# Nanobody against a CBS-domain protein: worked steps at the interface

## The target and its site

The target is a CBS domain-containing membrane protein from Bacteroidota; the sequence used here may be only one domain of it. CBS domains commonly occur in pairs, and many bind adenine nucleotides.

Target sequence: MEKRRYIPAKEIMDTNVVMVDGMATAAEAVRLLKERKVDALIVEKRHEFDAYGIVVMQDLLEAVIIAGRNPAEVNLFEIMSKPLITVSSTLDIKYVAKLMVDVGIKQVPVEEGGKYLGIISIRSLVLNSDRFTT

The site mixes greasy and charged surface. One helix offers E73, F77, E78 and I79, and the loop after it M80, S81, K82 and P83. Another helix carries Q58, D59 and E62. D102, V103 and G104 lie at one edge, and R46 and D50 sit in a nearby loop.

The binder is a nanobody of 122 residues, numbered sequentially along the chain rather than by an antibody scheme.

Starting design: QVQLQESGGGLVQAGGSLRLSCAASGSISRIDRMGWYRQAPGKEREFVATILADGSTFYADSVKGRFTISRDNAKNTVYLQMNSLKPEDTAVYYCAVRALLPGGGGGSRSYWGQGTQVTVSS

Co-folded model of the target and the binder:
């Protein structure tokens, strides 16, 4: 009864993955976050051998509100994190949670076969925590 | 805490070159990106260049082809090589670093240097 249930990342991820061009503005990013009801945007590669990036709510908070910059003049490439840190779709959510804490990230995309299937957040992990124990 | 030490500013003739340096010190677990911003008198601070953790670089259109950003990860130092300088490049240049500190619960944060003056004479 004390053994924890194995729960792969793909069972709890949010499949609403939103991609955006790095040349997009912070204004466009805010609109996308609102319209698509997501808290993070995956930033597209510039070319085949590039890495993806990510923009989260804190990046926009710092650039627009704290720094007071015009959101139409801020490009996502200047505020994003890159490379994108991901987890395998089959990784147990215990180790997903440990990775997120160790790396200091609050959202992590779920990857399988080179494709992003979804995103896991600290919120979703905590709010589903009753499903992880017996 | 994180301390940023900028150096390399000064006075230079148009067409000349300067190399700025910014060393980050203190208790740092990880640096996520380093970059440069500038502010001319009476103007808003503007983006110049950034280098991300994977080595990707991005530049403002006004400096593309003339400026090169680079970093030395062993020294936690970012550089800005500025070539073909123009009087319009005259500004205070600020180093910006996004870093995760030990204990990491609040995530990465941005830190700013005090600025170094670059003056380009005609």
């Amino acid at each position: 009864m004390e053994k924890r249930r194995y729960i792969p990342a793909k069972e709890i991820m949010d499949t609403n993955v939103v991609m955006v061009d790095g040349m997009a503005t912070a204004a466009e990013a805010v609109r996308l976050l609102k319209e698509r009801k997501v808290d993070a945007l995956i930033v597209e590669k510039r070319h085949e051998f590039d890495a993806y990036g990510i923009v989260v709510m804190q990046d926009l908070l710092e650039a627009v509100i704290i720094a007071g910059r015009n959101p139409a003049e801020v490009n996502l490439f200047e505020i994003m994190s890159k490379p994108l840190i991901t987890v395998s779709s089959t990784l147990d959510i215990k180790y997903v949670a440990k990775l997120m804490v160790d790396v200091g990230i609050k959202q992590v995309p779920v990857e399988e076969g080179g494709k992003y299937l979804g995103i896991i957040s600290i919120r979703s992990l905590v709010l589903n925590s009753d499903r992880f124990t017996t | 805490q994180v301390q940023l030490q900028e150096s390399g500013g000064g006075l230079v003739q148009a067409g000349g070159s300067l190399r700025l340096s910014c060393a980050a010190s203190g208790s740092i677990s990880r640096i996520d990106r380093m970059g440069w911003y500038r502010q001319a008198p009476g103007k808003e601070r503007e983006f110049v260049a950034t280098i991300l953790a994977d080595g990707s670089t991005f530049y403002a259109d006004s400096v593309k082809g003339r400026f090169t950003i680079s970093r030395d990860n062993a020294k936690n130092t970012v550089y800005l090589q500025m070539n073909s300088l123009k009087p319009e490049d005259t500004a205070v240049y600020y180093c910006a670093v996004r870093a995760l500190l030990p204990g990491g619960g609040g995530g990465s944060r941005s830190y700013w240097g005090q600025g170094t003056q670059v003056t380009v004479s005609s």

In its modelled complex, CDR1 reaches the target's I79 and V103, CDR2 lies along F77, M80 and K82, and CDR3 meets Q58, D59 and E62. Structures and binding effects alike are computed: presumably reasonable guesses from a prediction model, but nothing measured.

Each step makes one mutation in the working design, which is the best version so far. A mutation is carried forward only if predicted binding improves.

## CDR2, CDR3 and CDR1: first contacts

**Step 1.** The binder's F58, in CDR2, packs against the target's R46, F77 and M80. Is F58→V a neutral change as far as binding goes?

Result: No, it's predicted to be strongly detrimental, and F58 stays. The model no longer settles on a placement for the binder, so there are no new contacts to read. Valine is smaller and has no aromatic ring, which probably leaves this greasy patch poorly filled.

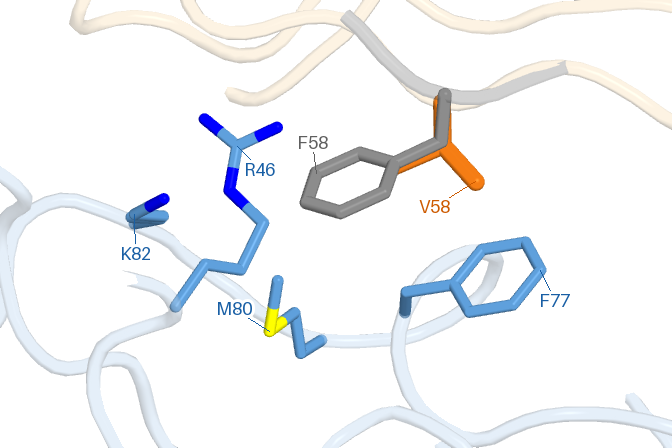
Close-up of F58→V laid onto the earlier design's pose, with the old side chain gray, the new one orange and the target's R46, F77, M80 and K82 blue. These views use one predicted model apiece and draw its polar contacts as dashes; the discussion ignores those that don't recur across predictions.

**Step 2.** S108, in CDR3, hydrogen-bonds through its backbone to the target's Q58; its side chain has no listed contact. Say whether S108→W raises binding.

Result: It does, by a large predicted margin, and W108 joins the working design. The backbone bond to Q58 remains, while the new side chain hydrogen-bonds to the backbone of V103 and G104 and packs on G104. Elsewhere, the binder's D32 now touches and hydrogen-bonds to the target's S81, and R33 forms a salt bridge with D59, though R30 loses its bond to the backbone of V103. The likely reason is that a large aromatic side chain adds contact where serine had little.

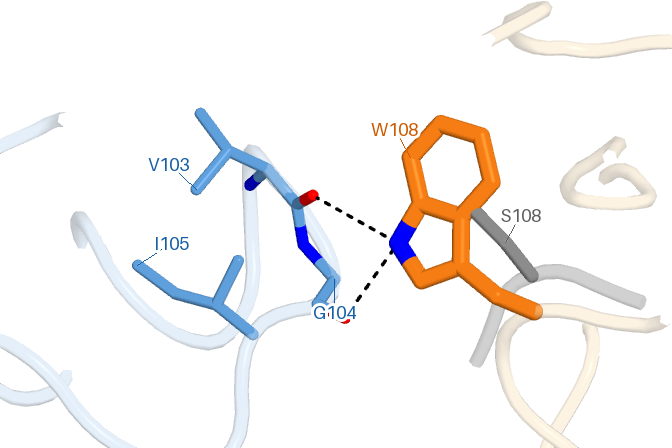
Close-up of S108→W with the target's V103, G104 and I105.

**Step 3.** R33, in CDR1, now pairs with the target's D59, hydrogen-bonds to the backbone of I79 and M80, and packs on I79. Is binding preserved, improved or reduced following R33→M?

Result: Reduced, and by a lot, according to the prediction; R33 stays. No reliable pose emerges. Methionine is also a long side chain, but it has no charge and cannot donate hydrogen bonds, so the loss of arginine's polar contacts is the probable cause.

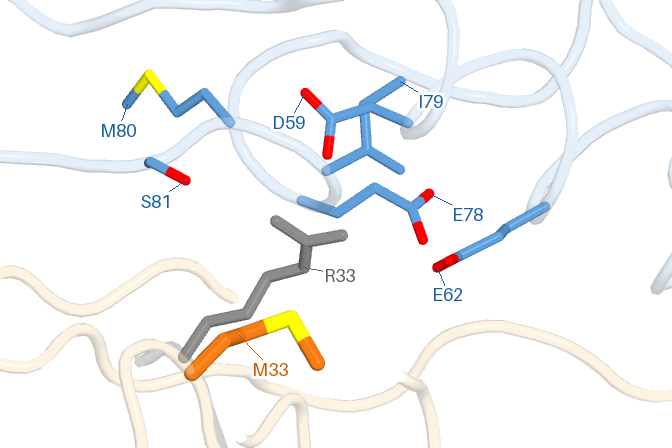
Close-up of R33→M laid onto the earlier design's pose, with the target's D59, E62, E78, I79, M80 and S81.

## Along CDR2

**Step 4.** F58 still rests on the target's R46, F77 and M80. Is F58→L neutral for binding?

Result: No, it's detrimental, again with a large predicted drop, and the working design is unchanged. The modelled complex loses its definition. Leucine is greasy and larger than valine, so greasiness alone does not seem to be enough; the missing aromatic ring is the likelier issue.

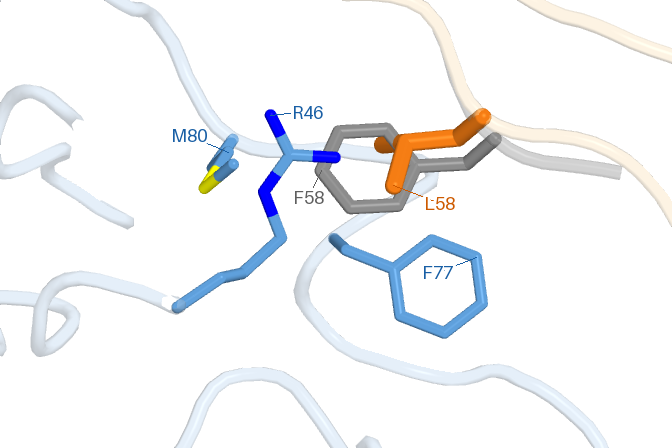
Close-up of F58→L with the target's R46, F77 and M80.

**Step 5.** Next door, T57 only grazes the target's R46. Say whether T57→Q raises binding.

Result: It does; the predicted gain is plain, and Q57 is carried forward. Yet Q57 makes only the same glancing approach to R46, so the contacts do not explain the improvement.

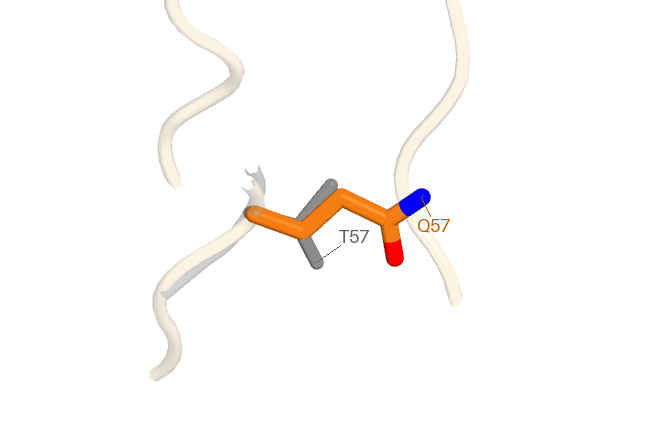
Close-up of T57→Q, where no target residue is close enough to be drawn.

**Step 6.** L52, also in CDR2, packs on the target's M80 and K82. Does L52→M leave binding preserved, improved or reduced?

Result: Preserved, as far as the model can tell, and L52 is kept. M52 packs on the same two residues. Both side chains are uncharged, greasy and of similar size, which fits a flat outcome.

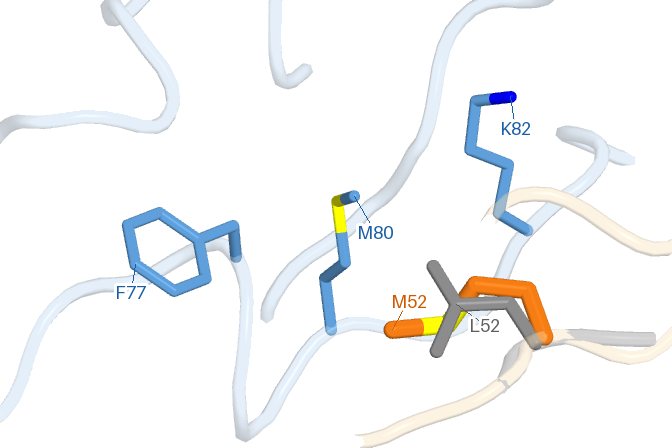
Close-up of L52→M with the target's F77, M80 and K82.

## The CDR3 loop

**Step 7.** L100, in CDR3, packs on the target's G104. Is L100→F a neutral change as far as binding goes?

Result: Yes, it's predicted to be neutral, and L100 stays. F100 still packs on G104 and gains no other contact. Glycine has no side chain for the added ring to meet, which may be why the extra size brings nothing.

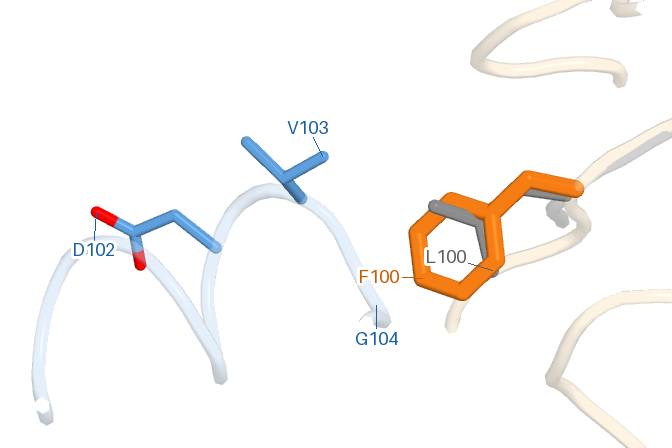
Close-up of L100→F with the target's D102, V103 and G104.

**Step 8.** S110, further along CDR3, hydrogen-bonds to the target's E62. Say whether S110→T raises binding.

Result: It doesn't; predicted binding is flat, and S110 remains. T110 keeps the bond to E62. Serine and threonine both carry a hydroxyl group, so the swap probably preserves what matters here.

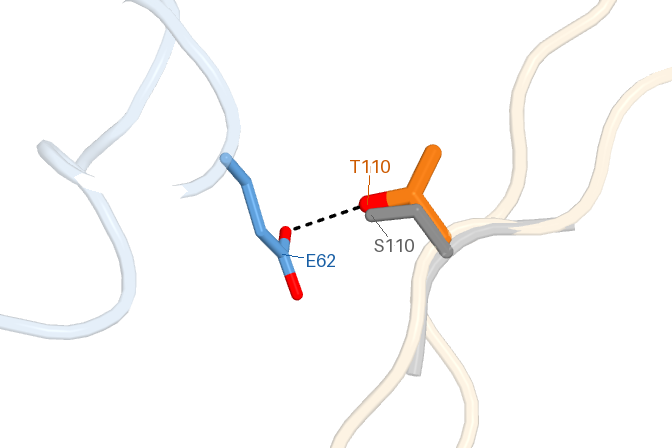
Close-up of S110→T with the target's E62.

## CDR2 and CDR3 revisited

**Step 9.** F58 comes up again, with its contacts to the target's R46, F77 and M80 intact. Is binding preserved, improved or reduced following F58→I?

Result: Reduced, with another large predicted loss, so F58 stays. The binder's placement becomes uncertain once more. Isoleucine is greasy but not aromatic, like valine and leucine before it, and the same inference holds.

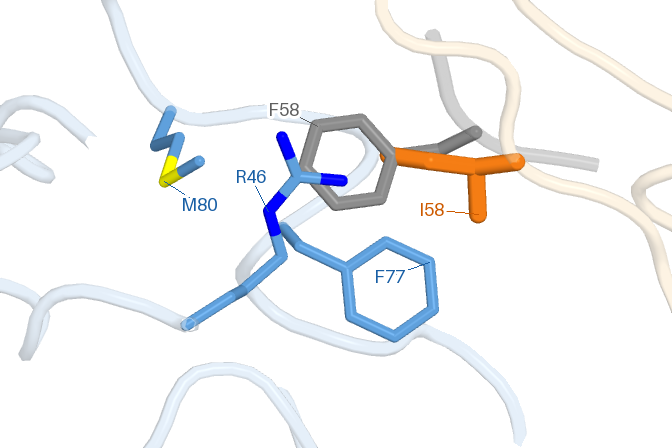
Close-up of F58→I with the target's R46, F77 and M80.

**Step 10.** L100 packs on the target's G104, and phenylalanine could take its place there. Is L100→P just as neutral?

Result: No, it's detrimental, with a large predicted fall; L100 is retained. The model gives no dependable pose. Proline restricts the backbone, so it may disturb the shape of CDR3, a problem phenylalanine would not bring.

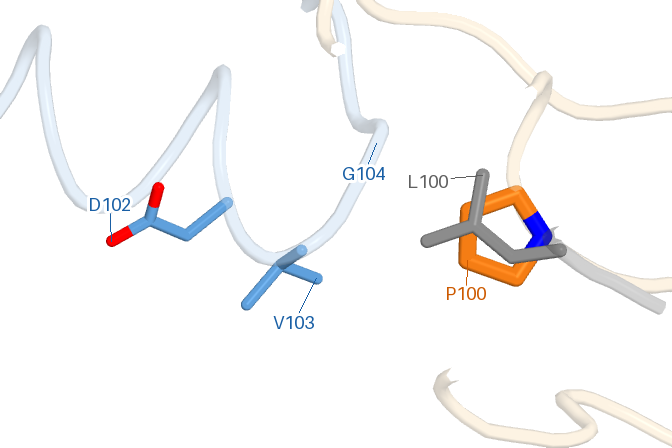
Close-up of L100→P with the target's D102, V103 and G104.

**Step 11.** S56, in CDR2, hydrogen-bonds to the target's R46 and K82 and packs on K82. Say whether S56→A raises binding.

Result: It doesn't; binding is predicted to hold level, and S56 stays. A56 still packs on K82 but loses both hydrogen bonds. Those bonds therefore seem to contribute little to the predicted binding.

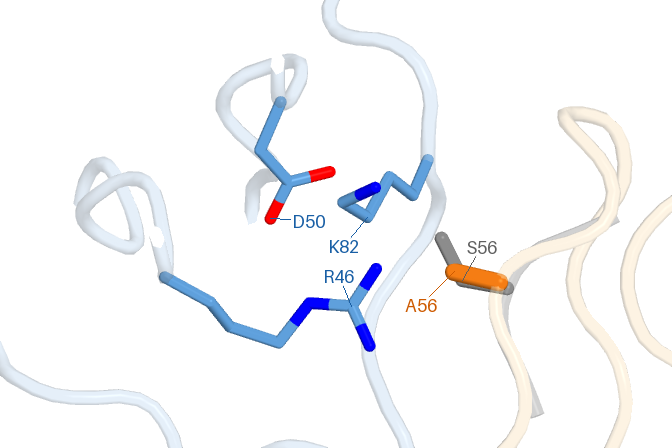
Close-up of S56→A with the target's R46, D50 and K82.

## CDR1 and CDR2 side by side

**Step 12.** D32, in CDR1, hydrogen-bonds to the target's S81 and packs on it. What follows D32→L: binding preserved, improved or reduced?

Result: Reduced, and heavily, in the prediction; D32 stays. L32 still packs on S81 but cannot hydrogen-bond to it. The neighboring R33 also changes partners, losing its salt bridge with D59 and gaining a bond to the backbone of E78. The loss of polar contacts is a plausible cause, though the two losses cannot be separated.

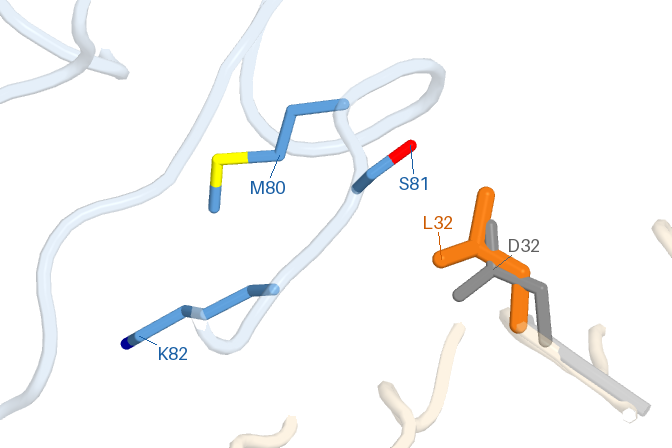
Close-up of D32→L with the target's M80, S81 and K82.

**Step 13.** L52 packs on the target's M80 and K82, a role methionine could also fill. Is L52→K a neutral change?

Result: No, it's detrimental, with a large predicted loss, and L52 remains. The binder no longer has a trustworthy placement. Lysine puts a positive charge near the target's own K82 and beside greasy M80, a poor match on both counts.

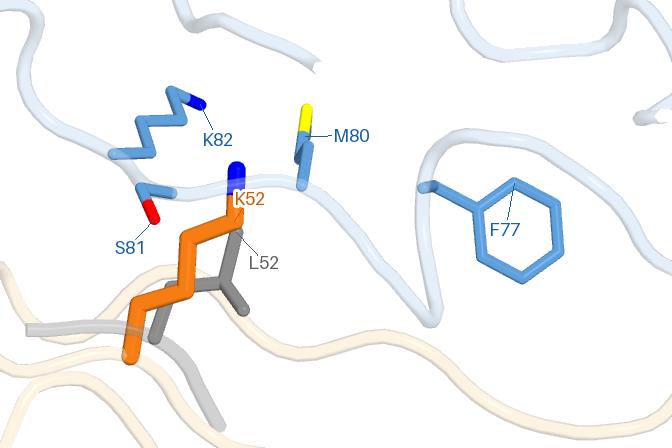
Close-up of L52→K laid onto the earlier design's pose, with the target's F77, M80, S81 and K82.

**Step 14.** R33 still holds D59 and the backbone of I79 and M80 on the target. Say whether R33→S raises binding.

Result: It doesn't; it lowers it sharply, by the model's estimate, and R33 is kept. The pose is lost, as it was with methionine. Serine is polar but short and uncharged, so polarity without arginine's reach and charge appears insufficient.

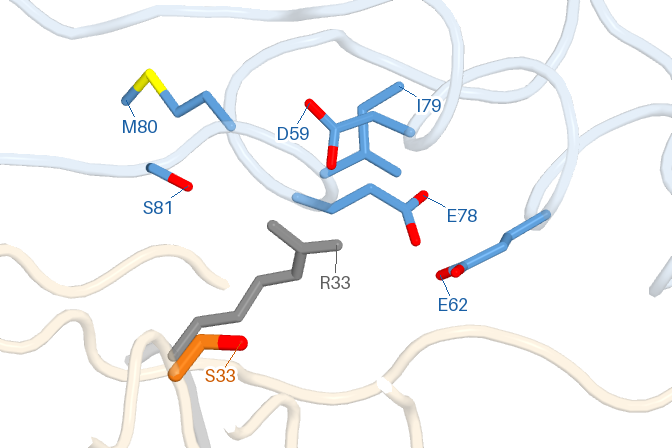
Close-up of R33→S laid onto the earlier design's pose, with the target's D59, E62, E78, I79, M80 and S81.

**Step 15.** F58 faces the target's R46 as well as greasy F77 and M80. Is binding preserved, improved or reduced following F58→R?

Result: Reduced, by a large predicted margin; F58 stays. No convincing complex is modelled. Arginine is long, but it is charged and lacks an aromatic ring, so size alone does not seem to rescue this position.

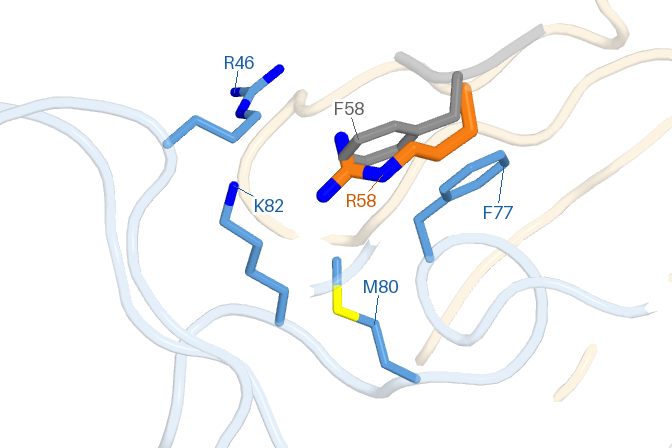
Close-up of F58→R laid onto the earlier design's pose, with the target's R46, F77, M80 and K82.

**Step 16.** D32 keeps its hydrogen bond to the target's S81. Is D32→P neutral as far as binding goes?

Result: No, it's detrimental, again with a large expected loss, and D32 remains. The pose cannot be relied on. Like leucine, proline has no polar side chain to offer S81, and it may also strain the loop.

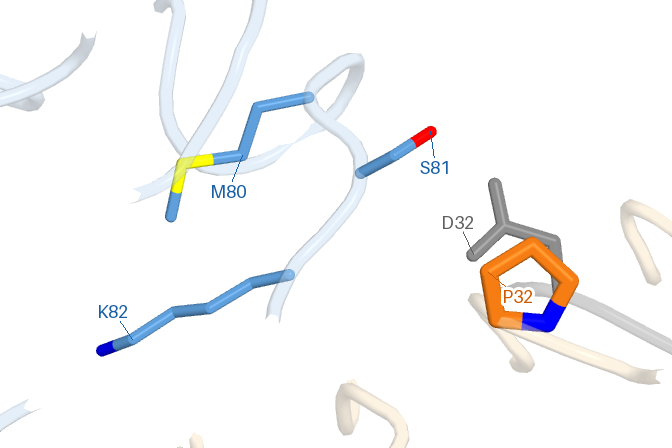
Close-up of D32→P with the target's M80, S81 and K82.

**Step 17.** L52 still packs on the target's M80 and K82. Say whether L52→W raises binding.

Result: It does; the predicted gain is plain, and W52 enters the working design. W52 packs on R46, F77, M80 and K82 and hydrogen-bonds to the backbone of F77. Around it, R30 packs on V103, Y37 packs on E78, and the backbone of Q57 bonds to R46. In exchange, F47 leaves F77, D54 loses its backbone bond to K82, and S56 loses its bond to R46. Tryptophan's larger aromatic surface probably accounts for the wider contact.

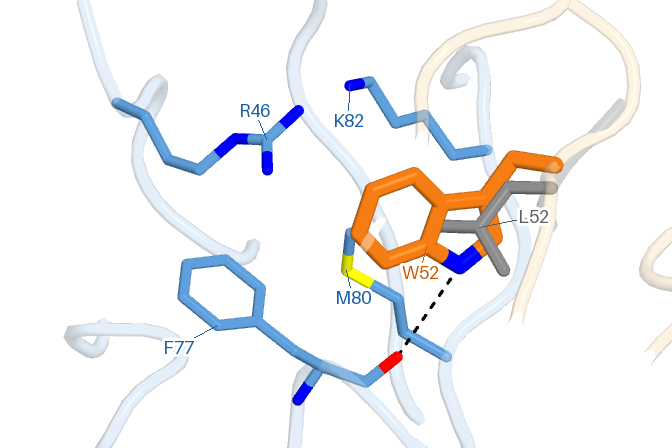
Close-up of L52→W with the target's R46, F77, M80 and K82.

**Step 18.** Q57 now hydrogen-bonds to the target's R46 through its backbone. Is binding preserved, improved or reduced following Q57→T, which restores the original residue?

Result: Preserved, by the prediction, so Q57 stays. T57 makes the same bond, as expected when the backbone rather than the side chain supplies it. The earlier advantage of glutamine is not seen once W52 is present.

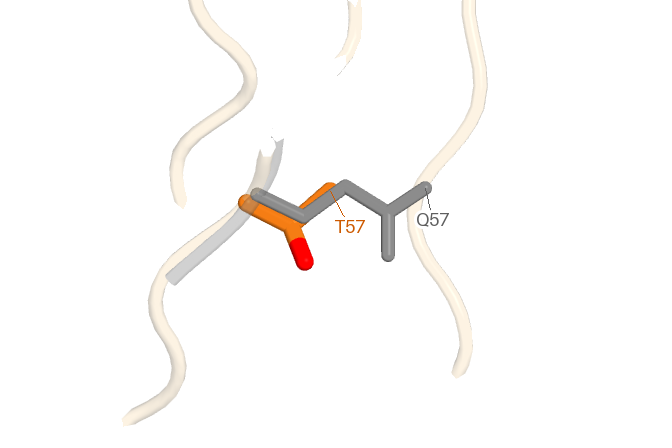
Close-up of Q57→T, where no target residue is close enough to be drawn.

## The final design

The best design carries S108→W, T57→Q and L52→W, and its predicted binding is far better than the start's.

Final design: QVQLQESGGGLVQAGGSLRLSCAASGSISRIDRMGWYRQAPGKEREFVATIWADGSQFYADSVKGRFTISRDNAKNTVYLQMNSLKPEDTAVYYCAVRALLPGGGGGWRSYWGQGTQVTVSS

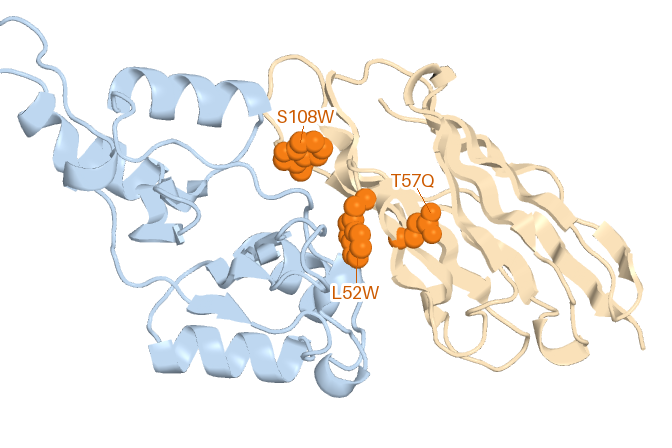
The whole final complex, with the target pale blue, the binder pale orange and the side chains that differ from the start shown as orange spheres.

## What this target wants from a binder

The predictions favor aromatic side chains at binder positions 52, 58 and 108. At 58, phenylalanine outperforms valine, leucine, isoleucine and arginine, and it faces the target's F77 in the final model too. Position 52 tolerates leucine or methionine, does better with tryptophan over F77 and M80, and should avoid lysine. At 108, tryptophan reaches the edge formed by V103 and G104; it is the only replacement tried there.

CDR1 needs specific polar groups. R33 outperforms methionine and serine, and its bonds to the backbone of I79 and M80 persist in the final model, whereas its salt bridge with D59 does not. D32, beside S81, outperforms leucine and proline.

Other positions are more forgiving. Serine or threonine at 110 can hold E62, alanine is tolerated at 56, and leucine or phenylalanine suits 100, where proline should be avoided. The case for glutamine at 57 is uncertain, since its benefit depends on the surrounding design. R98, which pairs with D59 and E62 in the final model, looks worth keeping, but no step tests it.